# Fitting a helical minibinder to a bacterial oxidase-like domain

A phenylalanine on one of the target's strands presented its aromatic ring to both helices of a 63-residue minibinder. Isoleucines and a tyrosine extended this nonpolar surface, with serines, lysines and arginines nearby. The target was a bacterial pyridoxamine 5'-phosphate oxidase-like domain-containing protein, possibly represented here by a single domain.

Target sequence: MDLIQEFNRVMNETNRISLATTVDNIPNVRVVNFYNNPQNKKIVYFASFRGSSKTLYLLQNNIVAFTTIPVSNESSEHVRVKNAIVKKSDLTIYDLKNGFIKKLPSYKKIIEKAGDILDVYEISFNEADVILDLGKGGKVTF

Starting binder: MSEEERERERKMRKGLAALDMLVKALYAAEAAYKASGGDEEFAKIIKRLSRMLVRVYDFLQSL

A model of the two together, with the target as the first chain:
Amino acid sequence: MDLIQEFNRVMNETNRISLATTVDNIPNVRVVNFYNNPQNKKIVYFASFRGSSKTLYLLQNNIVAFTTIPVSNESSEHVRVKNAIVKKSDLTIYDLKNGFIKKLPSYKKIIEKAGDILDVYEISFNEADVILDLGKGGKVTF
Amino acid sequence: MSEEERERERKMRKGLAALDMLVKALYAAEAAYKASGGDEEFAKIIKRLSRMLVRVYDFLQSL
């Protein structure tokens, strides 16, 4: 079993993550759409409106965790990342437009209507847990 | 195209229209805030519009 290949497959097949944040020991979680470049496995991008409450939390505590959300009720396959670092990206949503749209076709219209007030965030990590089936999967280090 | 797919497309189209209108309202409220010298009532309006944008965005992400 090639765990890096399975990591890539699950990341390509899923479109959303549950992103966990904490401020003052109070956890919060939110679903976001994400984009990942297969050529840079250690970074996940998501977009958020400027002034969103979750972006204010990231300014206070940039340590996050996430899990991908399986694409259907028929799959339990997911990737879980702990102790990741989030930061506001120097890239704009326009810089990542083609990747976001290819993965998430609805973003064509979203970017047209709201791109100027969307900020891009990067989640960086050095390891991930790949969960495939009962007792299958493992940890990937990059 | 299944009826479920048609319904999802309808929701997407309506959600995108709502997003467009809320973005325009936000820009107008921001302009009014500046023109008023920072009037607190426009600040409250901006905060509420931002919350509505997040809710519409979350809805679109759920489709």
């Amino acid at each position: 079993m090639d765990l890096i290949q399975e990591f890539n497959r699950v990341m390509n097949e899923t479109n959303r993550i549950s992103l966990a944040t904490t401020v003052d020991n109070i956890p919060n979680v939110r679903v976001v759409n994400f984009y990942n470049n297969p050529q840079n496995k250690k970074i996940v991008y998501f977009a958020s409106f400027r002034g969103s409450s979750k972006t204010l939390y990231l300014l206070q505590n940039n340590i996050v965790a996430f899990t991908t959300i399986p694409v259907s009720n028929e799959s339990s396959e997911h990737v879980r990342v702990k102790n990741a670092i989030v930061k506001k990206s120097d890239l704009t949503i326009y810089d990542l437009k083609n990747g976001f749209i290819k993965k998430l076709p609805s973003y064509k219209k979203i970017i047209e209507k709201a791109g100027d007030i969307l900020d891009v965030y990067e989640i960086s990590f050095n390891e991930a847990d790949v969960i495939l089936d009962l007792g299958k999967g493992g940890k990937v280090t990059f | 195209m299944s009826e479920e797919e048609r319904e999802r497309e309808r929701k997407m189209r309506k959600g995108l229209a709502a997003l467009d209108m809320l973005v325009k309202a936000l820009y107008a409220a921001e302009a009014a805030y500046k023109a008023s010298g920072g009037d607190e009532e426009f600040a409250k309006i901006i905060k509420r519009l931002s919350r509505m944008l997040v809710r519409v965005y979350d809805f679109l992400q759920s489709l």

The binder's first helix lay along the target's Lys109, Ile110, Lys113, Ala114 and Ile117, while its second crossed the target's Phe49 and reached Asn33. Each step altered the best design so far, called the current lead. All structures were predicted, and every shift in binding came from a computational assessment of them rather than from measurement.

## 1. Position 20

The first change put glutamate in place of the binder's Asp20, which rested against the target's Lys113. Predicted binding deteriorated versus the starting design.

The variant could not be placed reliably on the target, so its contacts were unknown. Glutamate kept the negative charge, which suggested that its extra length or flexibility was the cost.

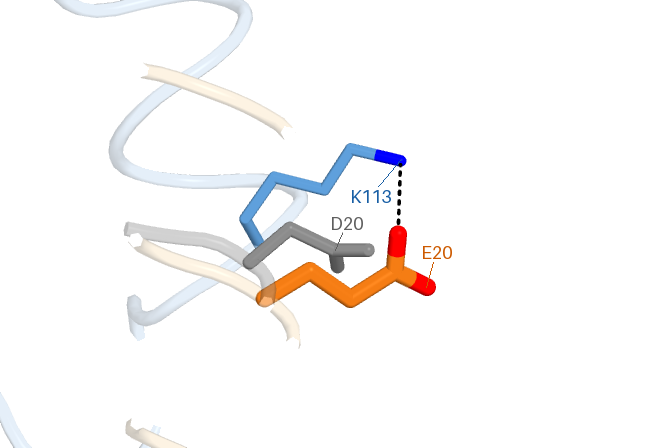
Glutamate (orange) in place of Asp20 (gray), with the target's Lys113 (blue). Dashes in these pictures mark polar contacts in a single prediction; the discussion ignores those that don't recur across predictions.

## 2. Positions 9, 19 and 29

The binder received arginine in place of Glu9, methionine in place of Leu19 and valine in place of Ala29. Only Leu19 had steady contacts, with the target's Phe49, Ile110 and Ala114. Carrying these changes, the binder was expected to attach less firmly.

No dependable structure emerged. Trading a compact leucine for flexible methionine at the interface was a plausible cause, but the other changes could have contributed.

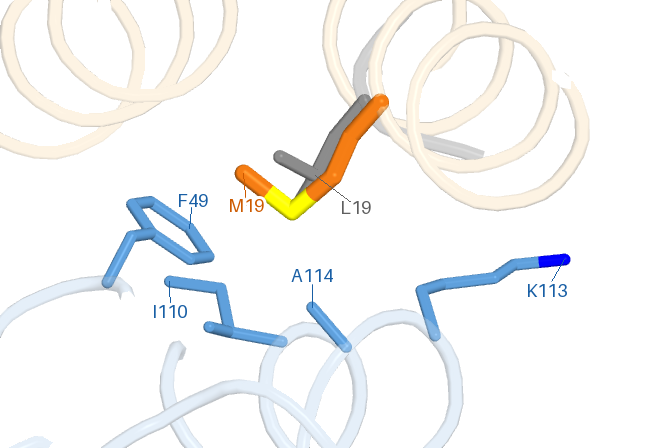
Methionine in place of Leu19, with the target's Phe49, Ile110, Lys113 and Ala114.

## 3. Position 23

Threonine went in place of the binder's Val23, which touched the target's Ala114 and Ile117. Next to the current lead, this variant was modelled to bind worse.

Its placement was uncertain. Threonine resembles valine with a hydroxyl replacing a methyl, and the starting interface may have had little margin for a weakened nonpolar contact.

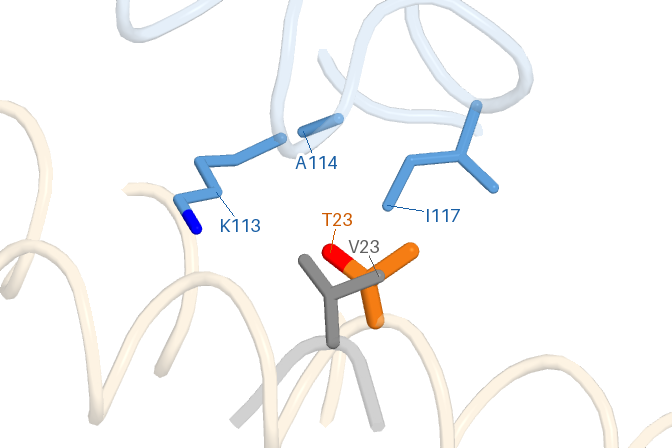
Threonine in place of Val23, with the target's Lys113, Ala114 and Ile117.

## 4. Positions 30 and 58

This step put tyrosine in place of Glu30 and alanine in place of Asp58. The binder's Glu30 formed a salt bridge with the target's Arg50, whereas Asp58 had no regular partner. Computed binding deteriorated sharply versus the current lead.

The new contacts could not be established. Neutral tyrosine cannot form a salt bridge, making it the likelier culprit, although the changes were not separated.

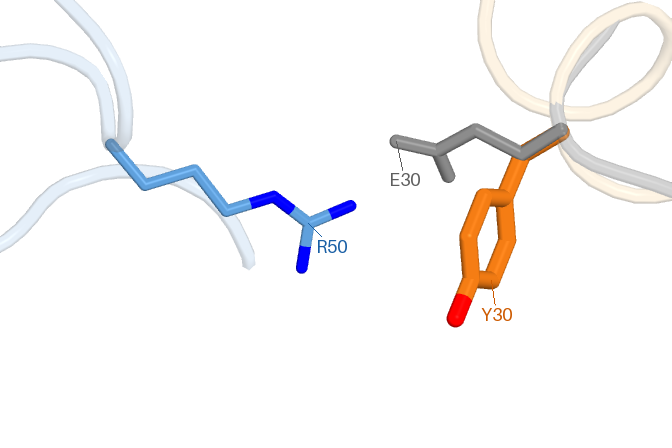
Tyrosine in place of Glu30, overlaid on the earlier design's pose, with the target's Arg50.

## 5. Position 30

Histidine was tried in place of the binder's Glu30, the partner of the target's Arg50. With this change, the binder was predicted to attach much less firmly.

The complex had no trustworthy arrangement. Histidine is mostly uncharged at neutral pH, so the result suggested that the starting design relied on its charge pair here.

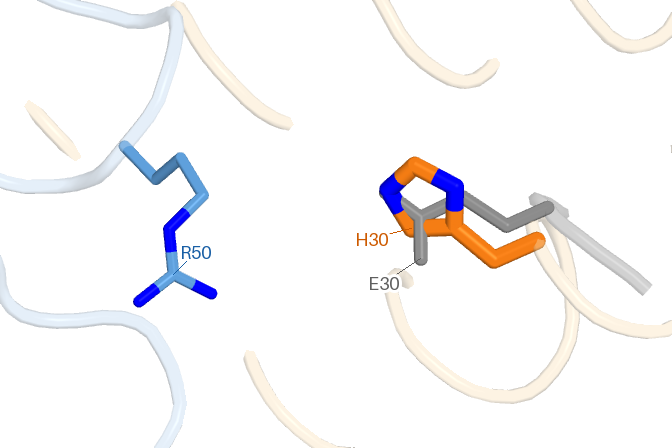
Histidine in place of Glu30, with the target's Arg50.

## 6. Positions 27 and 54

The binder took phenylalanine in place of Tyr27 and threonine in place of Val54. Tyr27 leaned on the target's Ile117, and Val54 only grazed the target's Phe49 and Ser52. Beside the current lead, the variant was computed to bind worse.

Both changes were conservative, one removing a hydroxyl and one introducing it. Without a reliable structure, the loss went unexplained.

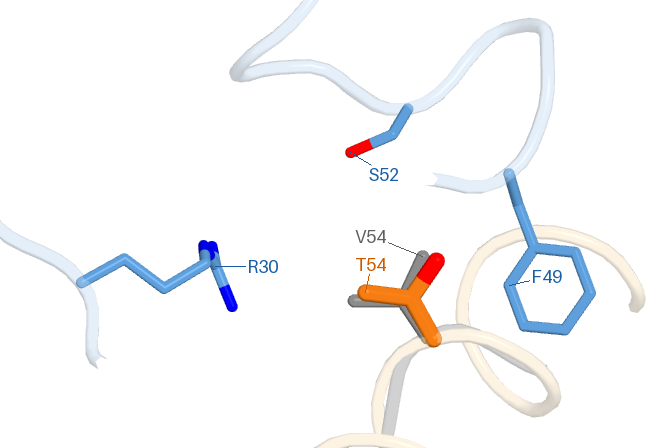
Threonine in place of Val54, overlaid on the earlier design's pose, with the target's Arg30, Phe49 and Ser52.

## 7. Position 30

Aspartate stood in place of the binder's Glu30, which paired with the target's Arg50. Modelled binding fell steeply versus the current lead.

No clear binding geometry was found. Aspartate carries the same charge on a side chain one carbon shorter, so reach apparently mattered as well as charge in this design.

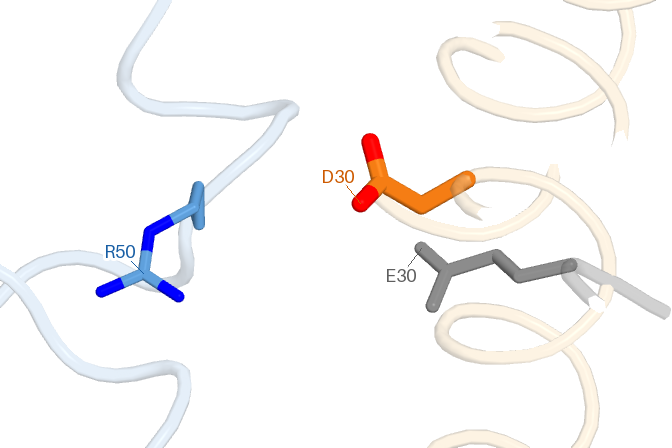
Aspartate in place of Glu30, with the target's Arg50.

## 8. Positions 23, 30 and 57

This step combined glutamate in place of Val23, serine in place of Glu30 and isoleucine in place of Tyr57. Val23 touched the target's Ala114 and Ile117, and Glu30 its Arg50. Tyr57 lay against the target's Phe49 and Tyr107, hydrogen bonding to Tyr107 and the Ala47 backbone. So altered, the binder was expected to attach far less firmly.

Its position on the target was unresolved. A charge facing nonpolar residues, a missing salt bridge and a lost ring could each have hurt.

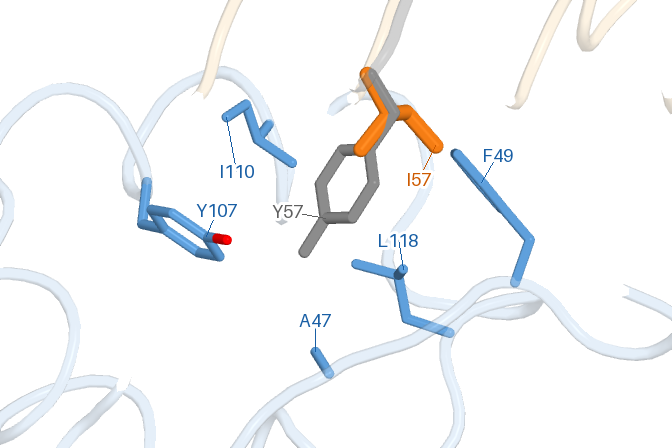
Isoleucine in place of Tyr57, overlaid on the earlier design's pose, with the target's Ala47, Phe49, Tyr107, Ile110 and Leu118.

## 9. Position 53

Phenylalanine went in place of the binder's Leu53, which sat against the target's Phe49. Next to the current lead, still the starting design, the variant was predicted to bind far worse.

Its contacts could not be read with confidence. Both side chains are hydrophobic, so the larger, rigid ring probably fitted poorly where leucine had been.

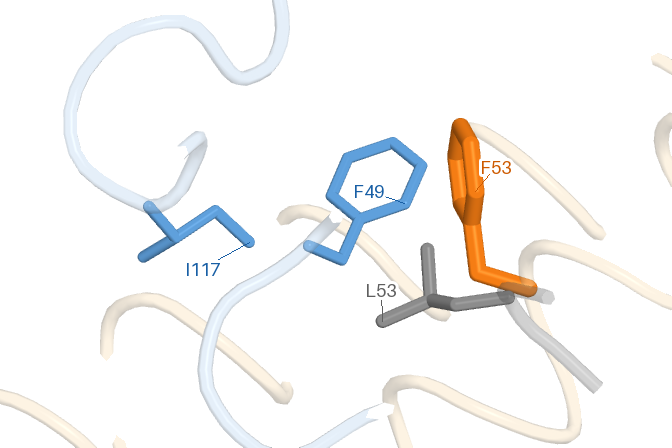
Phenylalanine in place of Leu53, with the target's Phe49 and Ile117.

## 10. Positions 27 and 54

The changes were histidine in place of Tyr27, which contacted the target's Ile117, and glutamate in place of Val54, which brushed the target's Phe49 and Ser52. Predicted binding improved, and this variant became the current lead.

Glu54 settled against the target's Ser52 and Ser53, hydrogen bonding to the latter's side chain and backbone, while His27 scarcely reached Ile117. A carboxylate plausibly suited these serines, though neither change was tested alone. Meanwhile the binder's Leu19 left the target's Ala114, and Glu30 lost its salt bridge to the target's Arg50, a pairing that apparently was no longer essential.

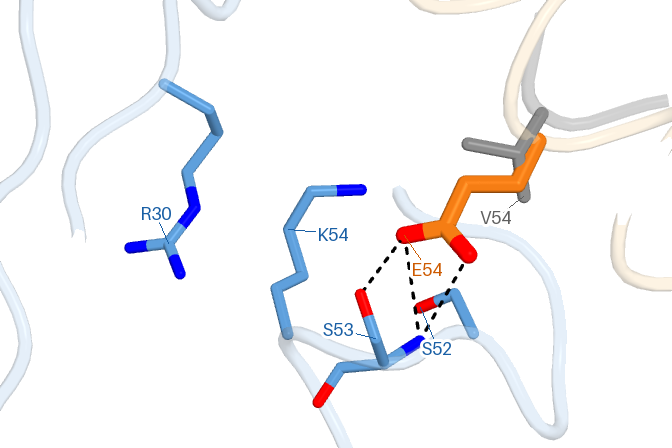
Glutamate in place of Val54, with the target's Arg30, Ser52, Ser53 and Lys54.

## 11. Positions 19 and 54

The binder received methionine in place of Leu19, which touched the target's Phe49 and Ile110, and valine in place of Glu54, which engaged the target's Ser52 and Ser53. Carrying both, it was modelled to attach much less firmly.

No credible pose resulted. Valine could not supply glutamate's hydrogen bonds, but this methionine had also appeared in the weaker variant of step 2, so both remained suspects.

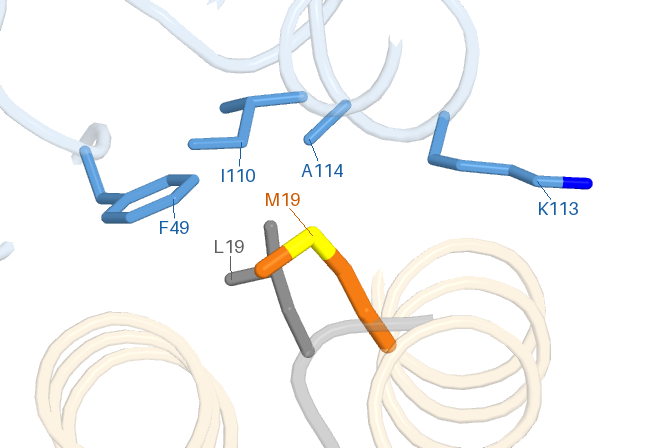
Methionine in place of Leu19, with the target's Phe49, Ile110, Lys113 and Ala114.

## 12. Position 50

This step put tryptophan in place of the binder's Ser50, which had no consistent contact with the target. Next to the current lead, the variant was computed to bind better, and it was carried forward.

Trp50 spread across the target's Phe49, Gly51 and Ile117, and the binder's Leu19 again met the target's Ala114. The gain belonged to this lone change, probably because the broad indole ring covered nonpolar surface beyond serine's reach.

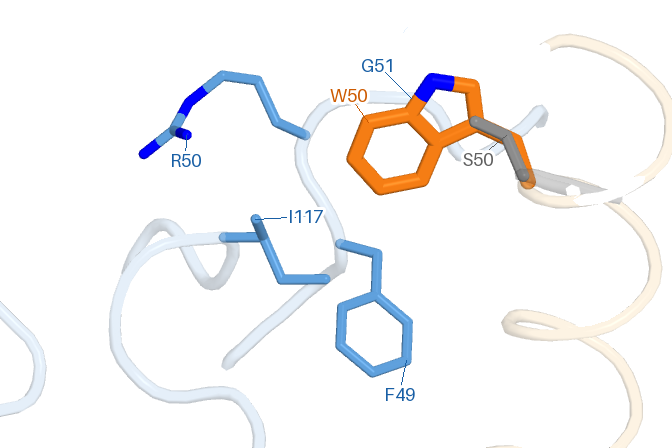
Tryptophan in place of Ser50, with the target's Phe49, Arg50, Gly51 and Ile117.

## 13. Positions 21 and 57

Phenylalanine went in place of both Met21 and Tyr57 of the binder. Met21 had no steady partner. Tyr57 contacted the target's Ala47, Phe49, Tyr107 and Leu118, with hydrogen bonds to Tyr107 and the Ala47 backbone. Modelled binding improved versus the current lead, and both changes were kept.

Phe57 lacked those bonds but nestled among the target's Phe49, Tyr107, Ile110 and Leu118, and the binder's Leu19 gained contact with the target's Lys113. Burying a hydroxyl strips away its water, a cost the old bonds may not have repaid. Phe21 stayed off the interface, although an indirect contribution remained possible.

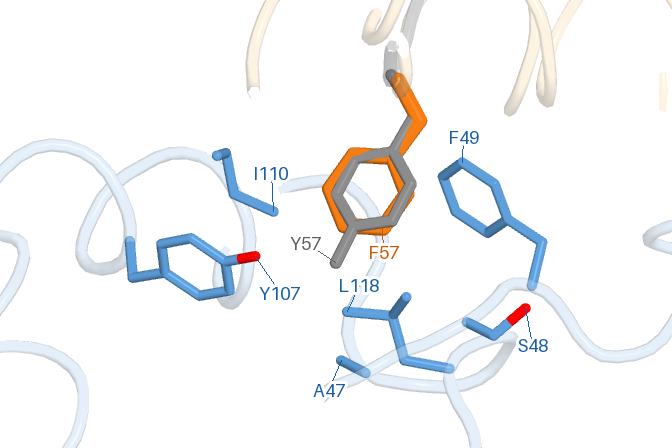
Phenylalanine in place of Tyr57, with the target's Ala47, Phe49, Tyr107, Ile110 and Leu118.

## 14. Positions 15 and 23

The binder took alanine in place of Gly15, which had no lasting contact, and threonine in place of Val23, which touched the target's Ala114. With these changes, it was expected to attach about as firmly, and the current lead stayed.

Thr23 met the target's Ala114 and Ile117, while Ala15 found no partner. Elsewhere, gains included a hydrogen bond from His27 to the target's Asp116, and losses included Glu54's bond to the target's Ser53 backbone. These shifts may have cancelled. The contrast with step 3 could have reflected a more tolerant interface or compensation by helix-favoring alanine.

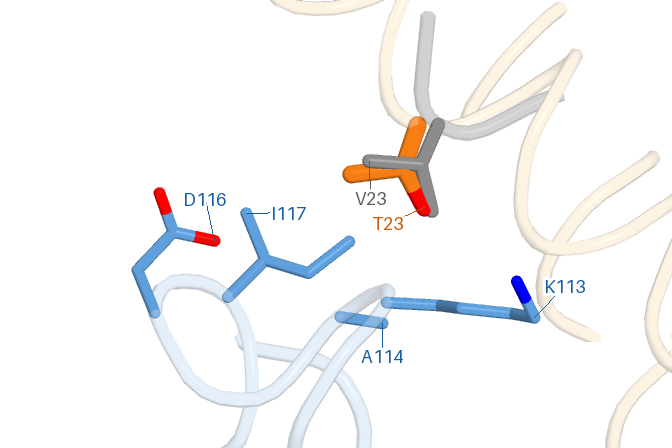
Threonine in place of Val23, with the target's Lys113, Ala114, Asp116 and Ile117.

## 15. Positions 20, 26 and 53

This step brought tryptophan in place of Asp20, phenylalanine in place of Leu26 and valine in place of Leu53. Asp20 by now formed a salt bridge with the target's Lys113, Leu26 touched its Ile117, and Leu53 its Phe49. Beside the current lead, the variant was predicted to bind far worse.

Each new residue kept the same neighbor, but the salt bridge vanished, as did the contact between the binder's Leu19 and that lysine. New contacts with the target's Asp116 and Arg50 did not compensate. The lost charge pair and valine's shorter reach were plausible causes, neither isolated.

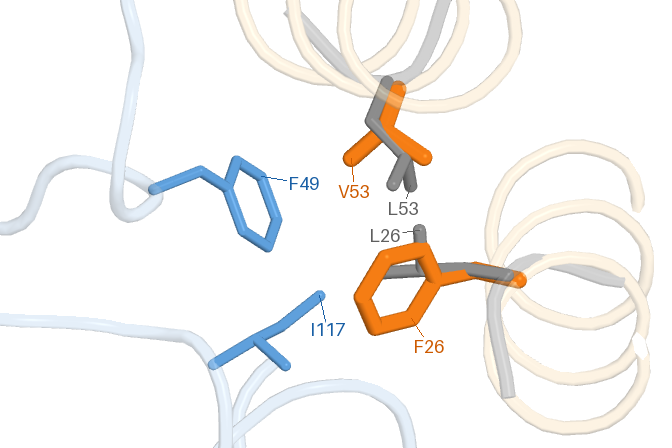
Valine in place of Leu53 and phenylalanine in place of Leu26, with the target's Phe49 and Ile117.

## 16. Positions 39, 54 and 59

The binder received serine in place of Asp39 in its loop, aspartate in place of Glu54 and tyrosine in place of Phe59. Only Glu54 consistently met the target, at Ser52 and Ser53. Computed binding improved versus the current lead, and all three changes were retained.

Asp54 gave up the target's Ser53 and hydrogen bonded to Ser52, while the binder's Gln61 lost a hydrogen bond to the target's Tyr107. Ser39 and Tyr59 made no steady contacts. The shorter acid may have sacrificed less freedom on binding, but the contacts did not settle which change helped.

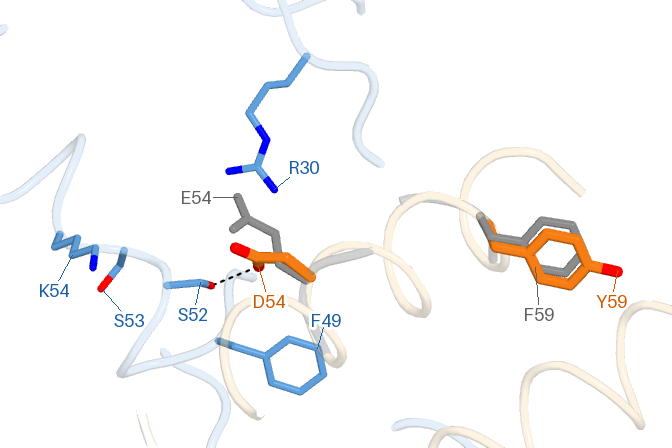
Aspartate in place of Glu54 and tyrosine in place of Phe59, with the target's Arg30, Phe49, Ser52, Ser53 and Lys54.

## 17. Positions 50 and 57

Arginine went in place of Trp50, and methionine in place of Phe57. Trp50 covered the target's Phe49, Gly51 and Ile117, and Phe57 its Phe49, Tyr107, Ile110 and Leu118. Carrying this pair, the binder was modelled to attach far less firmly.

The binder's new Arg50 touched only the target's Gly51, and Met57 missed Leu118. Leu26 also parted from the target's Ile117, and Asp54 lost its bond to the target's Ser52. Flexible chains probably covered this surface less well than rings had, though their shares of the loss were unknown.

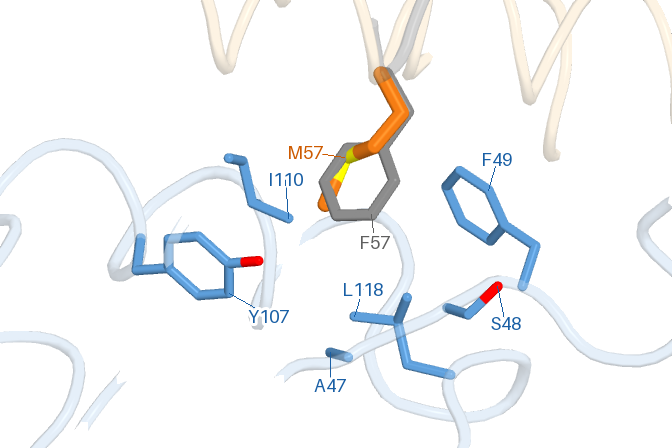
Methionine in place of Phe57, with the target's Phe49, Tyr107, Ile110 and Leu118.

## 18. Position 62

Glutamate was tried in place of the binder's Ser62, whose backbone hydrogen bonded to the target's Arg16. Next to the current lead, this variant was predicted to bind worse, and it was dropped.

Glu62 kept the backbone bond and added contact with the target's Val31, but formed no salt bridge. A charge beside valine may have been unfavorable, though the contacts offered no clear explanation.

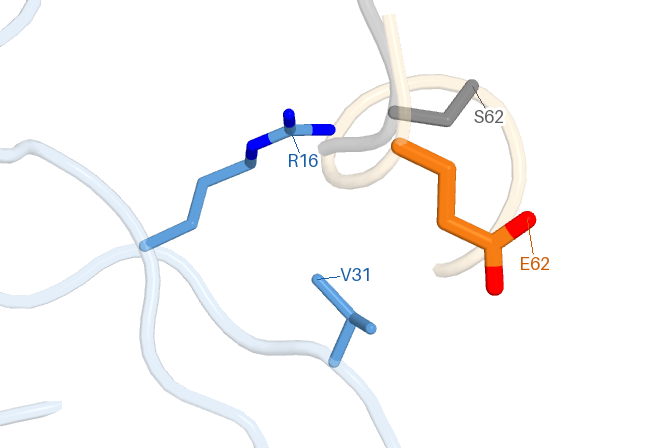
Glutamate in place of Ser62, with the target's Arg16 and Val31.

## The resulting design

The best design came from step 16 and was predicted to bind far better than the start. It carried Phe21, His27, Ser39, Trp50, Asp54, Phe57 and Tyr59, and its interface was modelled with confidence.

Final binder: MSEEERERERKMRKGLAALDFLVKALHAAEAAYKASGGSEEFAKIIKRLWRMLDRVFDYLQSL

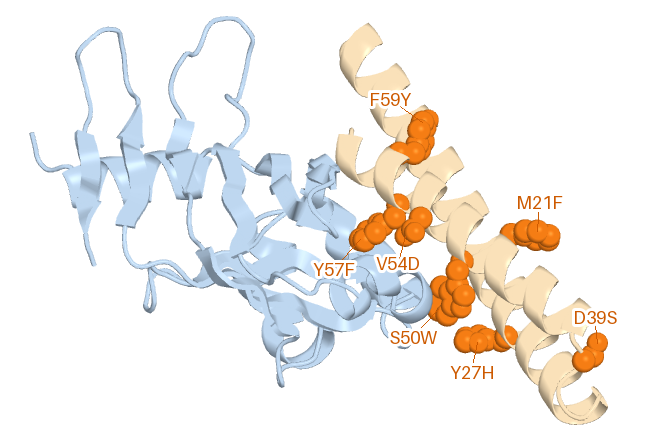
The whole final complex, with the target pale blue, the binder pale orange and the side chains that differ from the start as orange spheres.

## What this target wanted from a binder

The predictions favored close nonpolar packing around the target's Phe49, supplied by the binder's Leu19, Trp50, Leu53 and Phe57. Single changes supported tryptophan over serine at 50 and leucine over phenylalanine at 53, while the evidence at 19 and 57 came from combinations. The binder's Met12, Leu16, Val23, Leu26 and Leu60 extended that packing.

Around this core, they favored an acid at binder position 54 facing the target's serines, and aspartate at 20 facing its Lys113. The binder's Gln61 and Ser62 added hydrogen bonds to the target's Asn33 and Arg16. Glutamate at binder position 30 was strongly preferred in the starting design, although its salt bridge was absent from the final one.

The predictions argued against lengthening the binder's Asp20, enlarging Leu53 or putting glutamate at 62. Less directly, they disfavored methionine at 19, valine at 53 and the loss of the aromatic rings at 50 and 57.